Editing a nanobody against DCXR

The target was DCXR from Bugula neritina, possibly one domain of it: MGVAYGMSKAALDQFTRSLALDLAPKQVRVNSVNPGFTKTSIFEGIMPKEDVPGFLDSVATIYPLRKVGQPEEVAKAIAFLASSESSFSTGVLLECDGGVHMNTKVVP

The starting nanobody, numbered sequentially rather than by an antibody scheme, was: QVQLVESGGGLVQAGGSLRLSCAASGFDGHFFYMAWYRQAPGKEREWVAAINVITGSIKYADSVKGRFTISRDNAKNTVYLQMNSLKPEDTAVYYCYVLSGDFYWGQGTQVTVSA

The predicted pose of the binder on its target:
């Protein structure tokens, strides 16, 4: 049963926008970061660790920027949206995914 | 909504065969990696076989190499595990696993191999 897992990204994105609007009068900003694949140790728990580098290299080939993300790259996006440097931004849905969200090509 | 549904488990005598299926639905992006894991009672979950969907590369755990064959059907978003020459030590719950934009596990299907 995966019904709870079935909430779409679109529903979560709309929740972000609705919450941002509701909290704006209180001067509270609400933003989200949508990361792509990021080089972390989590892949070692889901495939043999010797396979991880080759797998991530293969994923990079379908990313427009031709790389997967580094943890510090995603962290910088989060820090910007959380900081006063983004004080005029609320309801932002920031893709931090090397552009893969624009790639509609189906892998054969 | 994202769903993985395994089927094909059951009871079989040693030397027999079973074919497991895992049908994937509700995915709105690329499939990157499809795999089978298994977990025997009191043991840690063990990786069994996988397909790198991007390259088509297939790999097997040494314990099943030559006996099991992983494959997939793109048109149906289904991954299969053909298990031949089954041994009692293959007894486990078999889990389908898919990496798409996030990690997804099936609920598992029981395989029991009697001596």

Every structure and outcome here is a computed prediction, untested by experiment.

The first mutant, Phe32→Ser + Asn52→Ser, ranked far lower than the parent sequence, meaning the best design so far. In CDR1, Phe32 had rested against the target's Phe37, Phe55 and Ile62, while Asn52 in CDR2 had hydrogen-bonded to the target's Ser58. The mutant could not be placed reliably. Serine is too small and polar to cover a hydrophobic patch, and it has less reach than asparagine, so either edit could have been responsible.

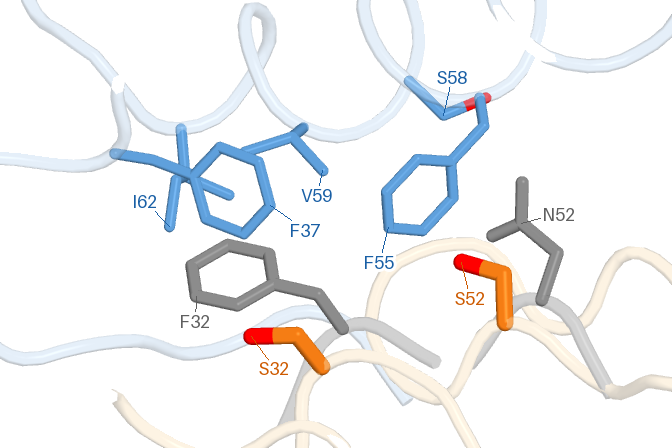
Phe32→Ser + Asn52→Ser, with old side chains in gray, new ones in orange, and target residues including Phe37, Phe55, Ser58 and Ile62 in blue. Dashes in these pictures mark polar contacts in a single prediction; a bond that most other predictions lack is treated as absent in the text.

With Lys59→Arg + Tyr104→Trp, predicted affinity was essentially unchanged. Arginine kept the positive charge at this CDR2 position and preserved the salt bridge to the target's Asp51, though not lysine's packing against it. Position 104, in CDR3, had no lasting contact with either ring. The starting design remained the parent sequence.

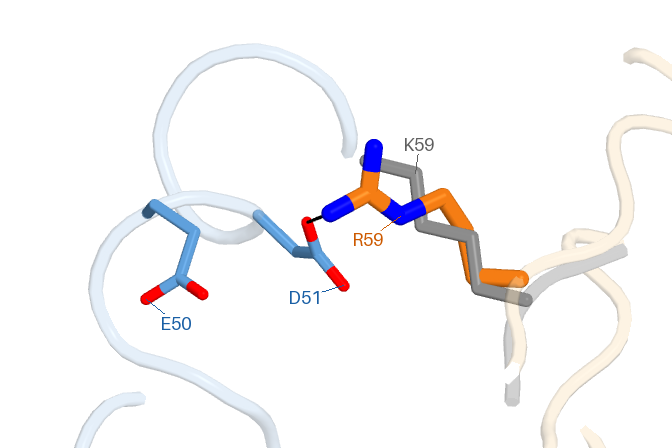
Lys59→Arg beside target Glu50 and Asp51.

Tyr33→Asn + Ser100→Thr was expected to reduce affinity sharply. Tyr33 of CDR1 had lain against the target's Met47 and Phe55, whereas Ser100 of CDR3 had no steady partner. No dependable pose emerged. Trading a broad aromatic ring for a short amide seemed the likelier cause, since it removed an established hydrophobic contact.

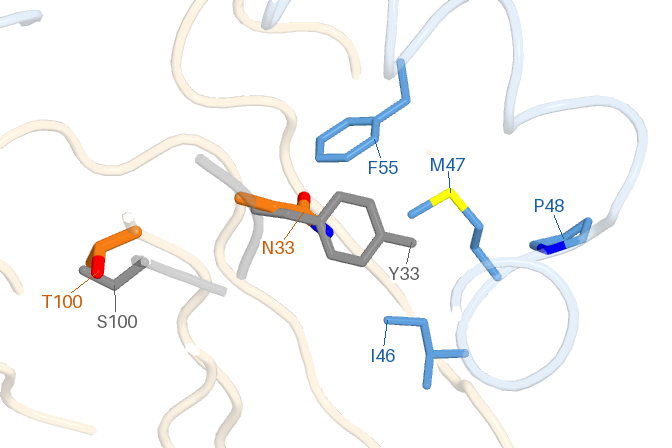
Tyr33→Asn + Ser100→Thr, with target Ile46, Met47, Pro48 and Phe55.

Phe32→Met + Leu99→Met ranked level with the parent sequence and was not kept. Met32 held the phenylalanine's contacts and added the target's Val59. In CDR3, Leu99 had touched the target's Phe37 and Phe55, and methionine reached Phe43 and Ile46 as well. Meanwhile, the nanobody's framework Tyr37 lost its hydrogen bond to the backbone of target Met47. Flexible hydrophobic chains apparently suited both sites, but wider contact brought no net gain.

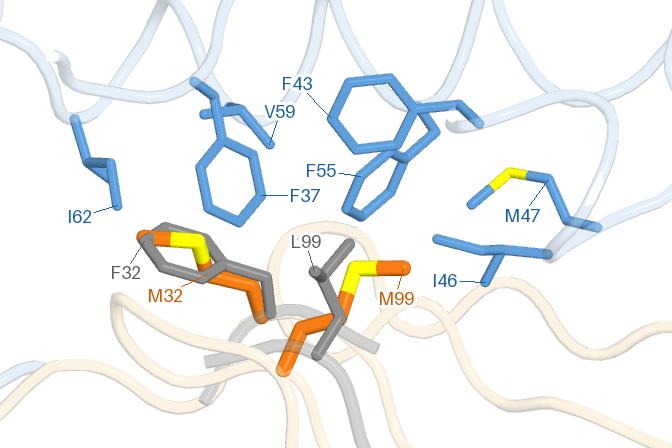
Phe32→Met + Leu99→Met among target Phe37, Phe43, Ile46, Phe55, Val59 and Ile62.

Predicted affinity fell steeply for Phe32→Leu + Asn52→Trp, which yielded no trustworthy complex. Leucine kept position 32 hydrophobic but may have covered less of the target's Phe37, Phe55 and Ile62. Tryptophan put a bulky ring where a small amide had bonded to the target's Ser58. Crowding there was plausible, although the two effects could not be separated.

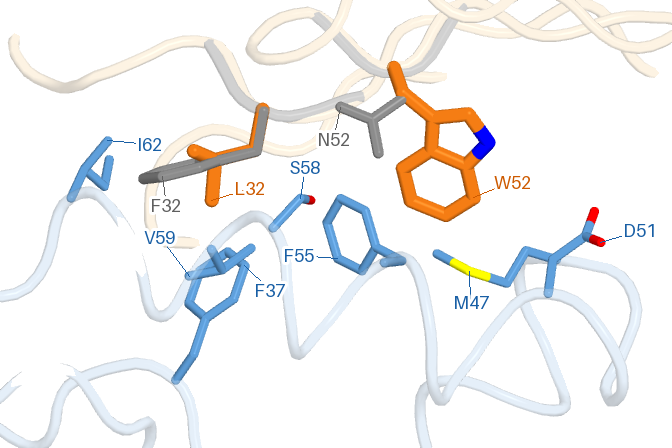
Phe32→Leu + Asn52→Trp laid onto the earlier design's pose, near target Phe37, Phe55, Ser58 and Ile62.

The mutant Leu99→Phe + Tyr104→Leu ranked lower. Phe99 met the same target residues as leucine had, Phe37 and Phe55, and position 104 still had no steady contact, yet the nanobody shifted on the target. A rigid ring at 99 may have needed more room than the site offered.

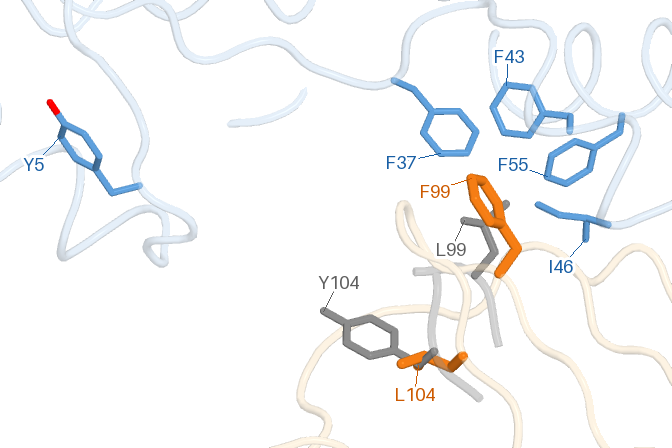
Leu99→Phe + Tyr104→Leu, with target Tyr5, Phe37, Phe43, Ile46 and Phe55.

Phe32→Met + Gly101→Phe left predicted affinity about where it was. Methionine again added the target's Val59 to the contacts at position 32. In CDR3, Gly101 had only grazed the target's Phe37, and the much larger phenylalanine merely brushed Pro35 and Phe37. The new ring seemed to find no pocket to fill.

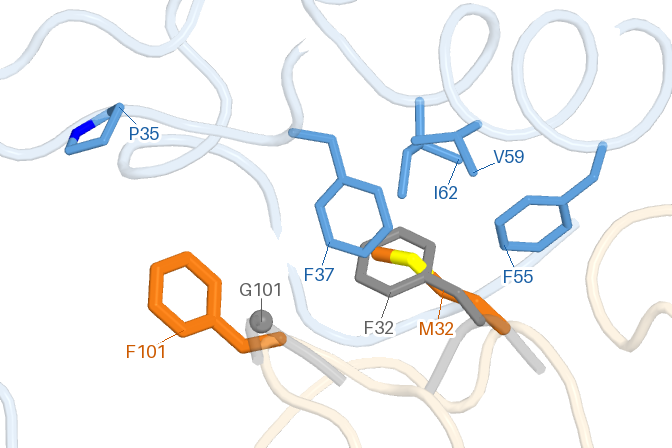
Phe32→Met + Gly101→Phe near target Pro35, Phe37, Phe55, Val59 and Ile62.

Ser100→Asn + Gly101→Leu was likewise expected to have little effect on affinity. Asn100 came lightly against the target's Phe37, and Leu101 packed against Gly36 and Phe37, a firmer contact than glycine had made. This stretch of CDR3 evidently tolerated larger side chains without profiting from them, and the parent sequence stayed as it was.

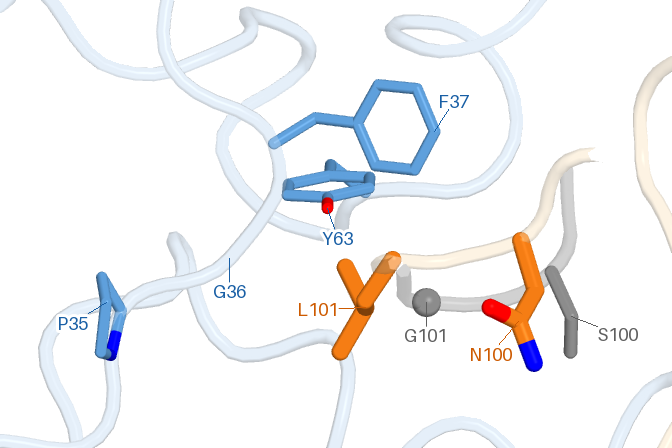
Ser100→Asn + Gly101→Leu beside target Pro35, Gly36, Phe37 and Tyr63.

His30→Gln + Ser100→Thr ranked higher and became the parent sequence. In CDR1, His30 had simply leaned on the target's Val106. Glutamine packed against Ile62 and Val107 and hydrogen-bonded to the backbone of Val106 and Val107. A flexible chain ending in an amide is well suited to the exposed peptide groups of such a loop. Nearby, the nanobody's Phe32 gained the target's Tyr63, and its Ile54 moved from Val59 to Ile62. Thr100 only skimmed the target's Phe37, so glutamine was the more probable source of the gain, though it was not tested alone.

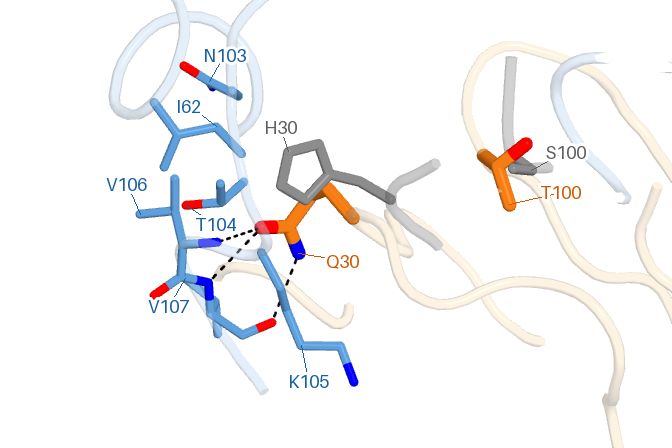
His30→Gln + Ser100→Thr, with target Ile62 and the stretch from Asn103 to Val107.

Against this new parent sequence, Lys59→Glu + Leu99→Met ranked about the same and was not adopted. Glutamate replaced the salt bridge to the target's Asp51 with a close pair of negative charges, while Met99 again extended to the target's Phe43 and Ile46. Either the salt bridge contributed little, as is common for charges exposed to water, or the extra packing offset its loss.

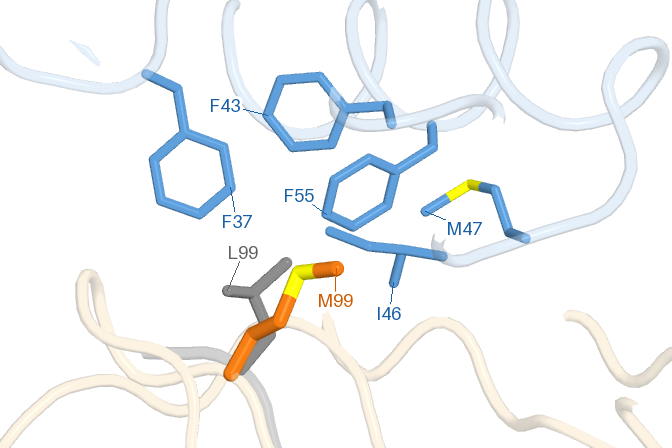
Leu99→Met among target Phe37, Phe43, Ile46, Met47 and Phe55.

Predicted affinity was higher for Gly26→Asp + Phe32→Tyr, and both edits were carried forward. Position 26, in CDR1, had no steady target contact before or after. Tyr32 touched just what phenylalanine had in the parent sequence: the target's Phe37, Phe55, Val59, Ile62 and Tyr63. The contacts therefore did not explain the gain. Tyrosine kept the aromatic face and added a hydroxyl, and aspartate may have restrained the loop, but neither could be credited individually.

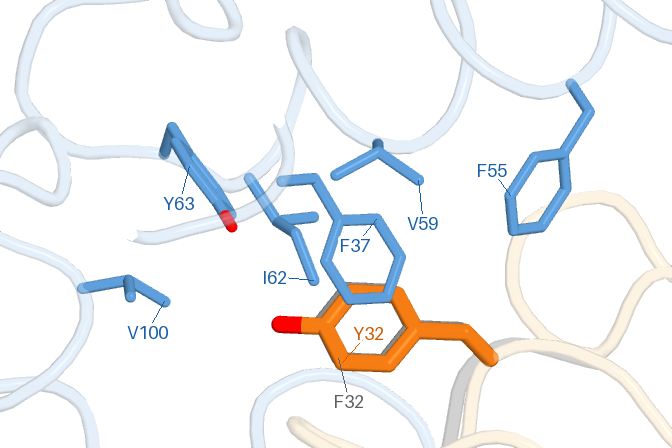
Phe32→Tyr against target Phe37, Phe55, Val59, Ile62, Tyr63 and Val100.

Asp28→Glu + Leu99→Phe ranked far below the updated parent sequence. In CDR1, Glu28 lost the faint contact that aspartate had made with the target's Lys105. Phe99 added the target's Val59, but the pose shifted. The nanobody's Gln30 lost Ile62 and its hydrogen bond to Val106, and its Tyr32 came away from Phe37. Both mutants with Phe99 had now moved on the target, suggesting that the ring displaced the surrounding interface.

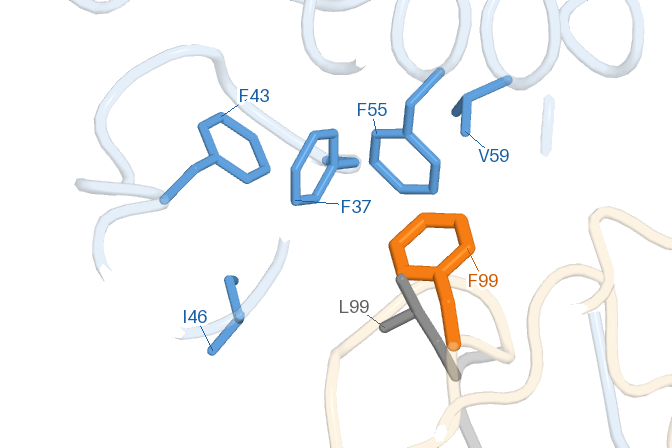
Leu99→Phe among target Phe37, Phe43, Ile46, Phe55 and Val59.

A large drop in affinity was predicted for Gln30→Trp + Thr100→Met. Tryptophan lay against the target's Ile62, Lys105 and Val106, but made neither of glutamine's backbone hydrogen bonds. Met100 lost threonine's light touch on the target's Phe37. Elsewhere, the nanobody's Tyr32 and Ile54 let go of Val59 and Val107, respectively, though other contacts formed. Bulk at position 30 appeared a poor substitute for well-placed polar groups.

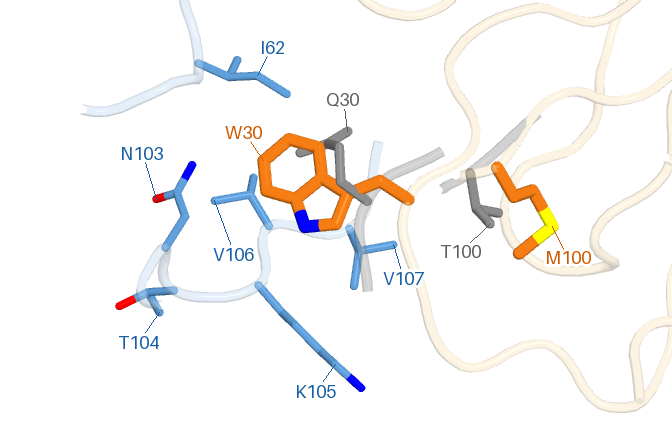
Gln30→Trp + Thr100→Met, with target Ile62, Lys105, Val106 and Val107.

Tyr33→Trp + Val53→Phe also ranked much lower. Trp33 retained the target's Met47 and Phe55 and added Ile46. In CDR2, Val53 had skirted the target's Val107 and Pro108, and phenylalanine grazed only Pro108. The nanobody's Gln30 lost Ile62 and its hydrogen bond to Val107, and its Ile54 also left Val107. One or both larger rings may have loosened the hold on the target's C-terminal loop.

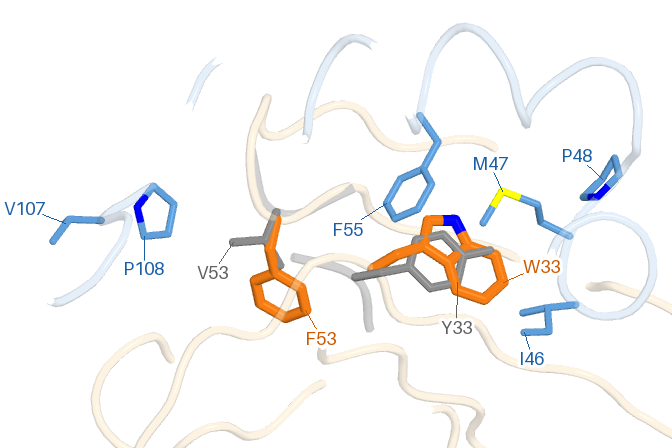
Tyr33→Trp + Val53→Phe near target Ile46, Met47, Phe55, Val107 and Pro108.

For Gln30→Trp + Tyr97→Ile, predicted affinity was far lower. Ile97, at the base of CDR3, preserved tyrosine's contact with the target's Ile46. Trp30 rested on the target's Thr104 and Val106, giving up Ile62, Val107 and the backbone hydrogen bonds. Seeing those bonds vanish again, alongside a different second edit, strengthened the inference that glutamine mattered.

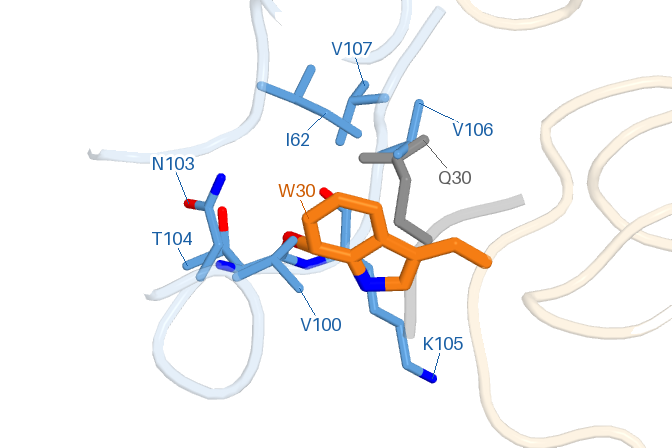
Gln30→Trp beside target Ile62 and the stretch from Asn103 to Val107.

Asp28→Trp + Tyr33→Ile was expected to reduce affinity greatly, and its position on the target was uncertain. Asp28 had made only marginal contact with the target's Lys105, while Tyr33 had covered Met47 and Phe55. Isoleucine is hydrophobic, but its short, branched shape probably could not stand in for a flat ring. Tryptophan might also have disturbed CDR1.

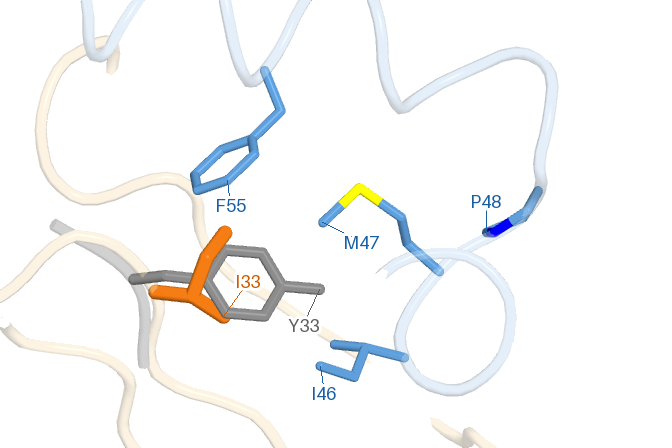
Tyr33→Ile near target Ile46, Met47, Pro48 and Phe55.

Tyr33→Phe + Thr55→Glu ranked far lower, again without a convincing pose. Phenylalanine removed only the hydroxyl from the ring that had met the target's Met47 and Phe55. Glutamate added length and charge at a CDR2 position that had just brushed the target's Ser58. No hydrogen bond from Tyr33 to the target had been seen, so its contacts gave no reason for the hydroxyl to matter, and Glu55 could equally have been the cause.

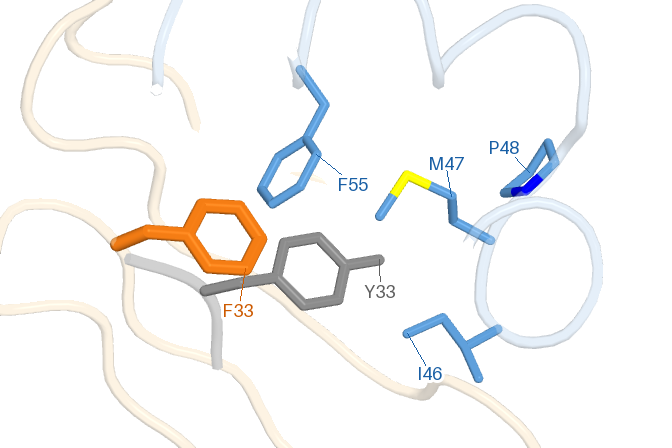
Tyr33→Phe near target Ile46, Met47, Pro48 and Phe55.

With Tyr33→Ile + Lys59→Asp, predicted affinity was much lower and no reliable complex formed in the prediction. The ring that had covered the target's Met47 and Phe55 was gone, and an acid replaced the lysine that had paired with its Asp51. Because glutamate at 59 had been tolerated earlier, suspicion fell mainly on Ile33.

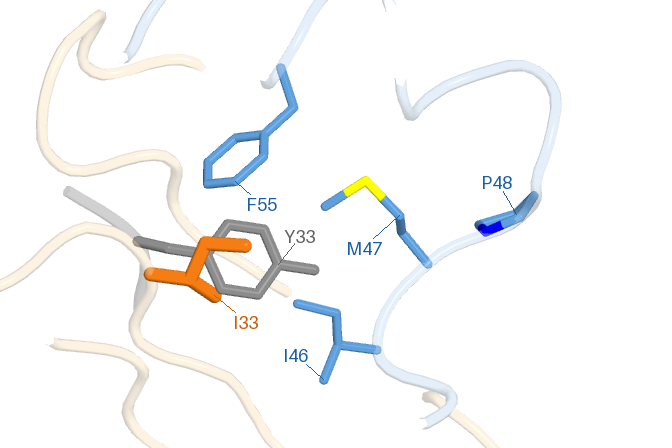
Tyr33→Ile, with target Ile46, Met47, Pro48 and Phe55.

The best design overall carried Gly26→Asp + His30→Gln + Phe32→Tyr + Ser100→Thr. It ranked far higher than the starting nanobody, and its interface was predicted with confidence: QVQLVESGGGLVQAGGSLRLSCAASDFDGQFYYMAWYRQAPGKEREWVAAINVITGSIKYADSVKGRFTISRDNAKNTVYLQMNSLKPEDTAVYYCYVLTGDFYWGQGTQVTVSA

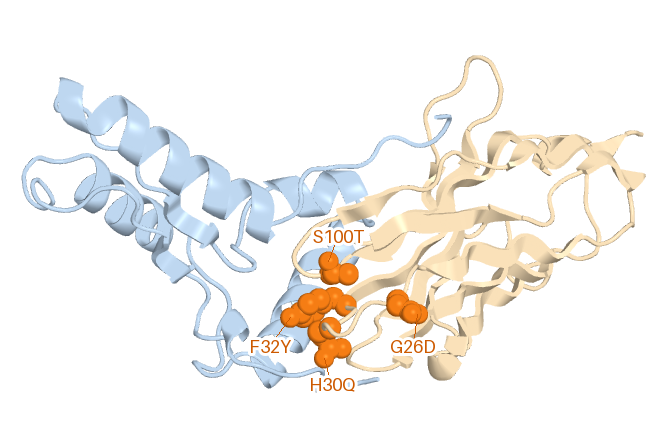
The final complex, with the target in pale blue, the nanobody in pale orange, and side chains that differ from the start as orange spheres.

For this target, the predictions favor hydrophobic cover over Phe37 and the helical surface of Phe55, Val59 and Ile62. On the nanobody, that means tyrosine at 32, where phenylalanine and methionine also served, tyrosine at 33, and leucine or methionine at 99. They also favor glutamine at 30, whose amide can bond to the backbone of the target's Val106 and Val107.

Around these, the best model keeps the nanobody's Tyr37 bonded to the backbone of target Ile46 and Met47, and Asn52 bonded to target Ser58. Its Ile54 packs against Ser58, Ile62 and Val107, its Arg72 and Asn74 meet Pro108, and its Trp47, Tyr97 and Phe103 cover Pro48, Ile46 and Ile42, respectively. The charge at nanobody position 59 and the side chains at 100 and 101 appear more negotiable.

The predictions argue against replacing Tyr33, putting tryptophan at 30 or phenylalanine at 99, and changing Phe32 and Asn52 together, with the caution that every edit was tested as part of a pair. Extra contacts alone did not raise predicted affinity, and the mutants that lost Gln30's backbone hydrogen bonds ranked far lower.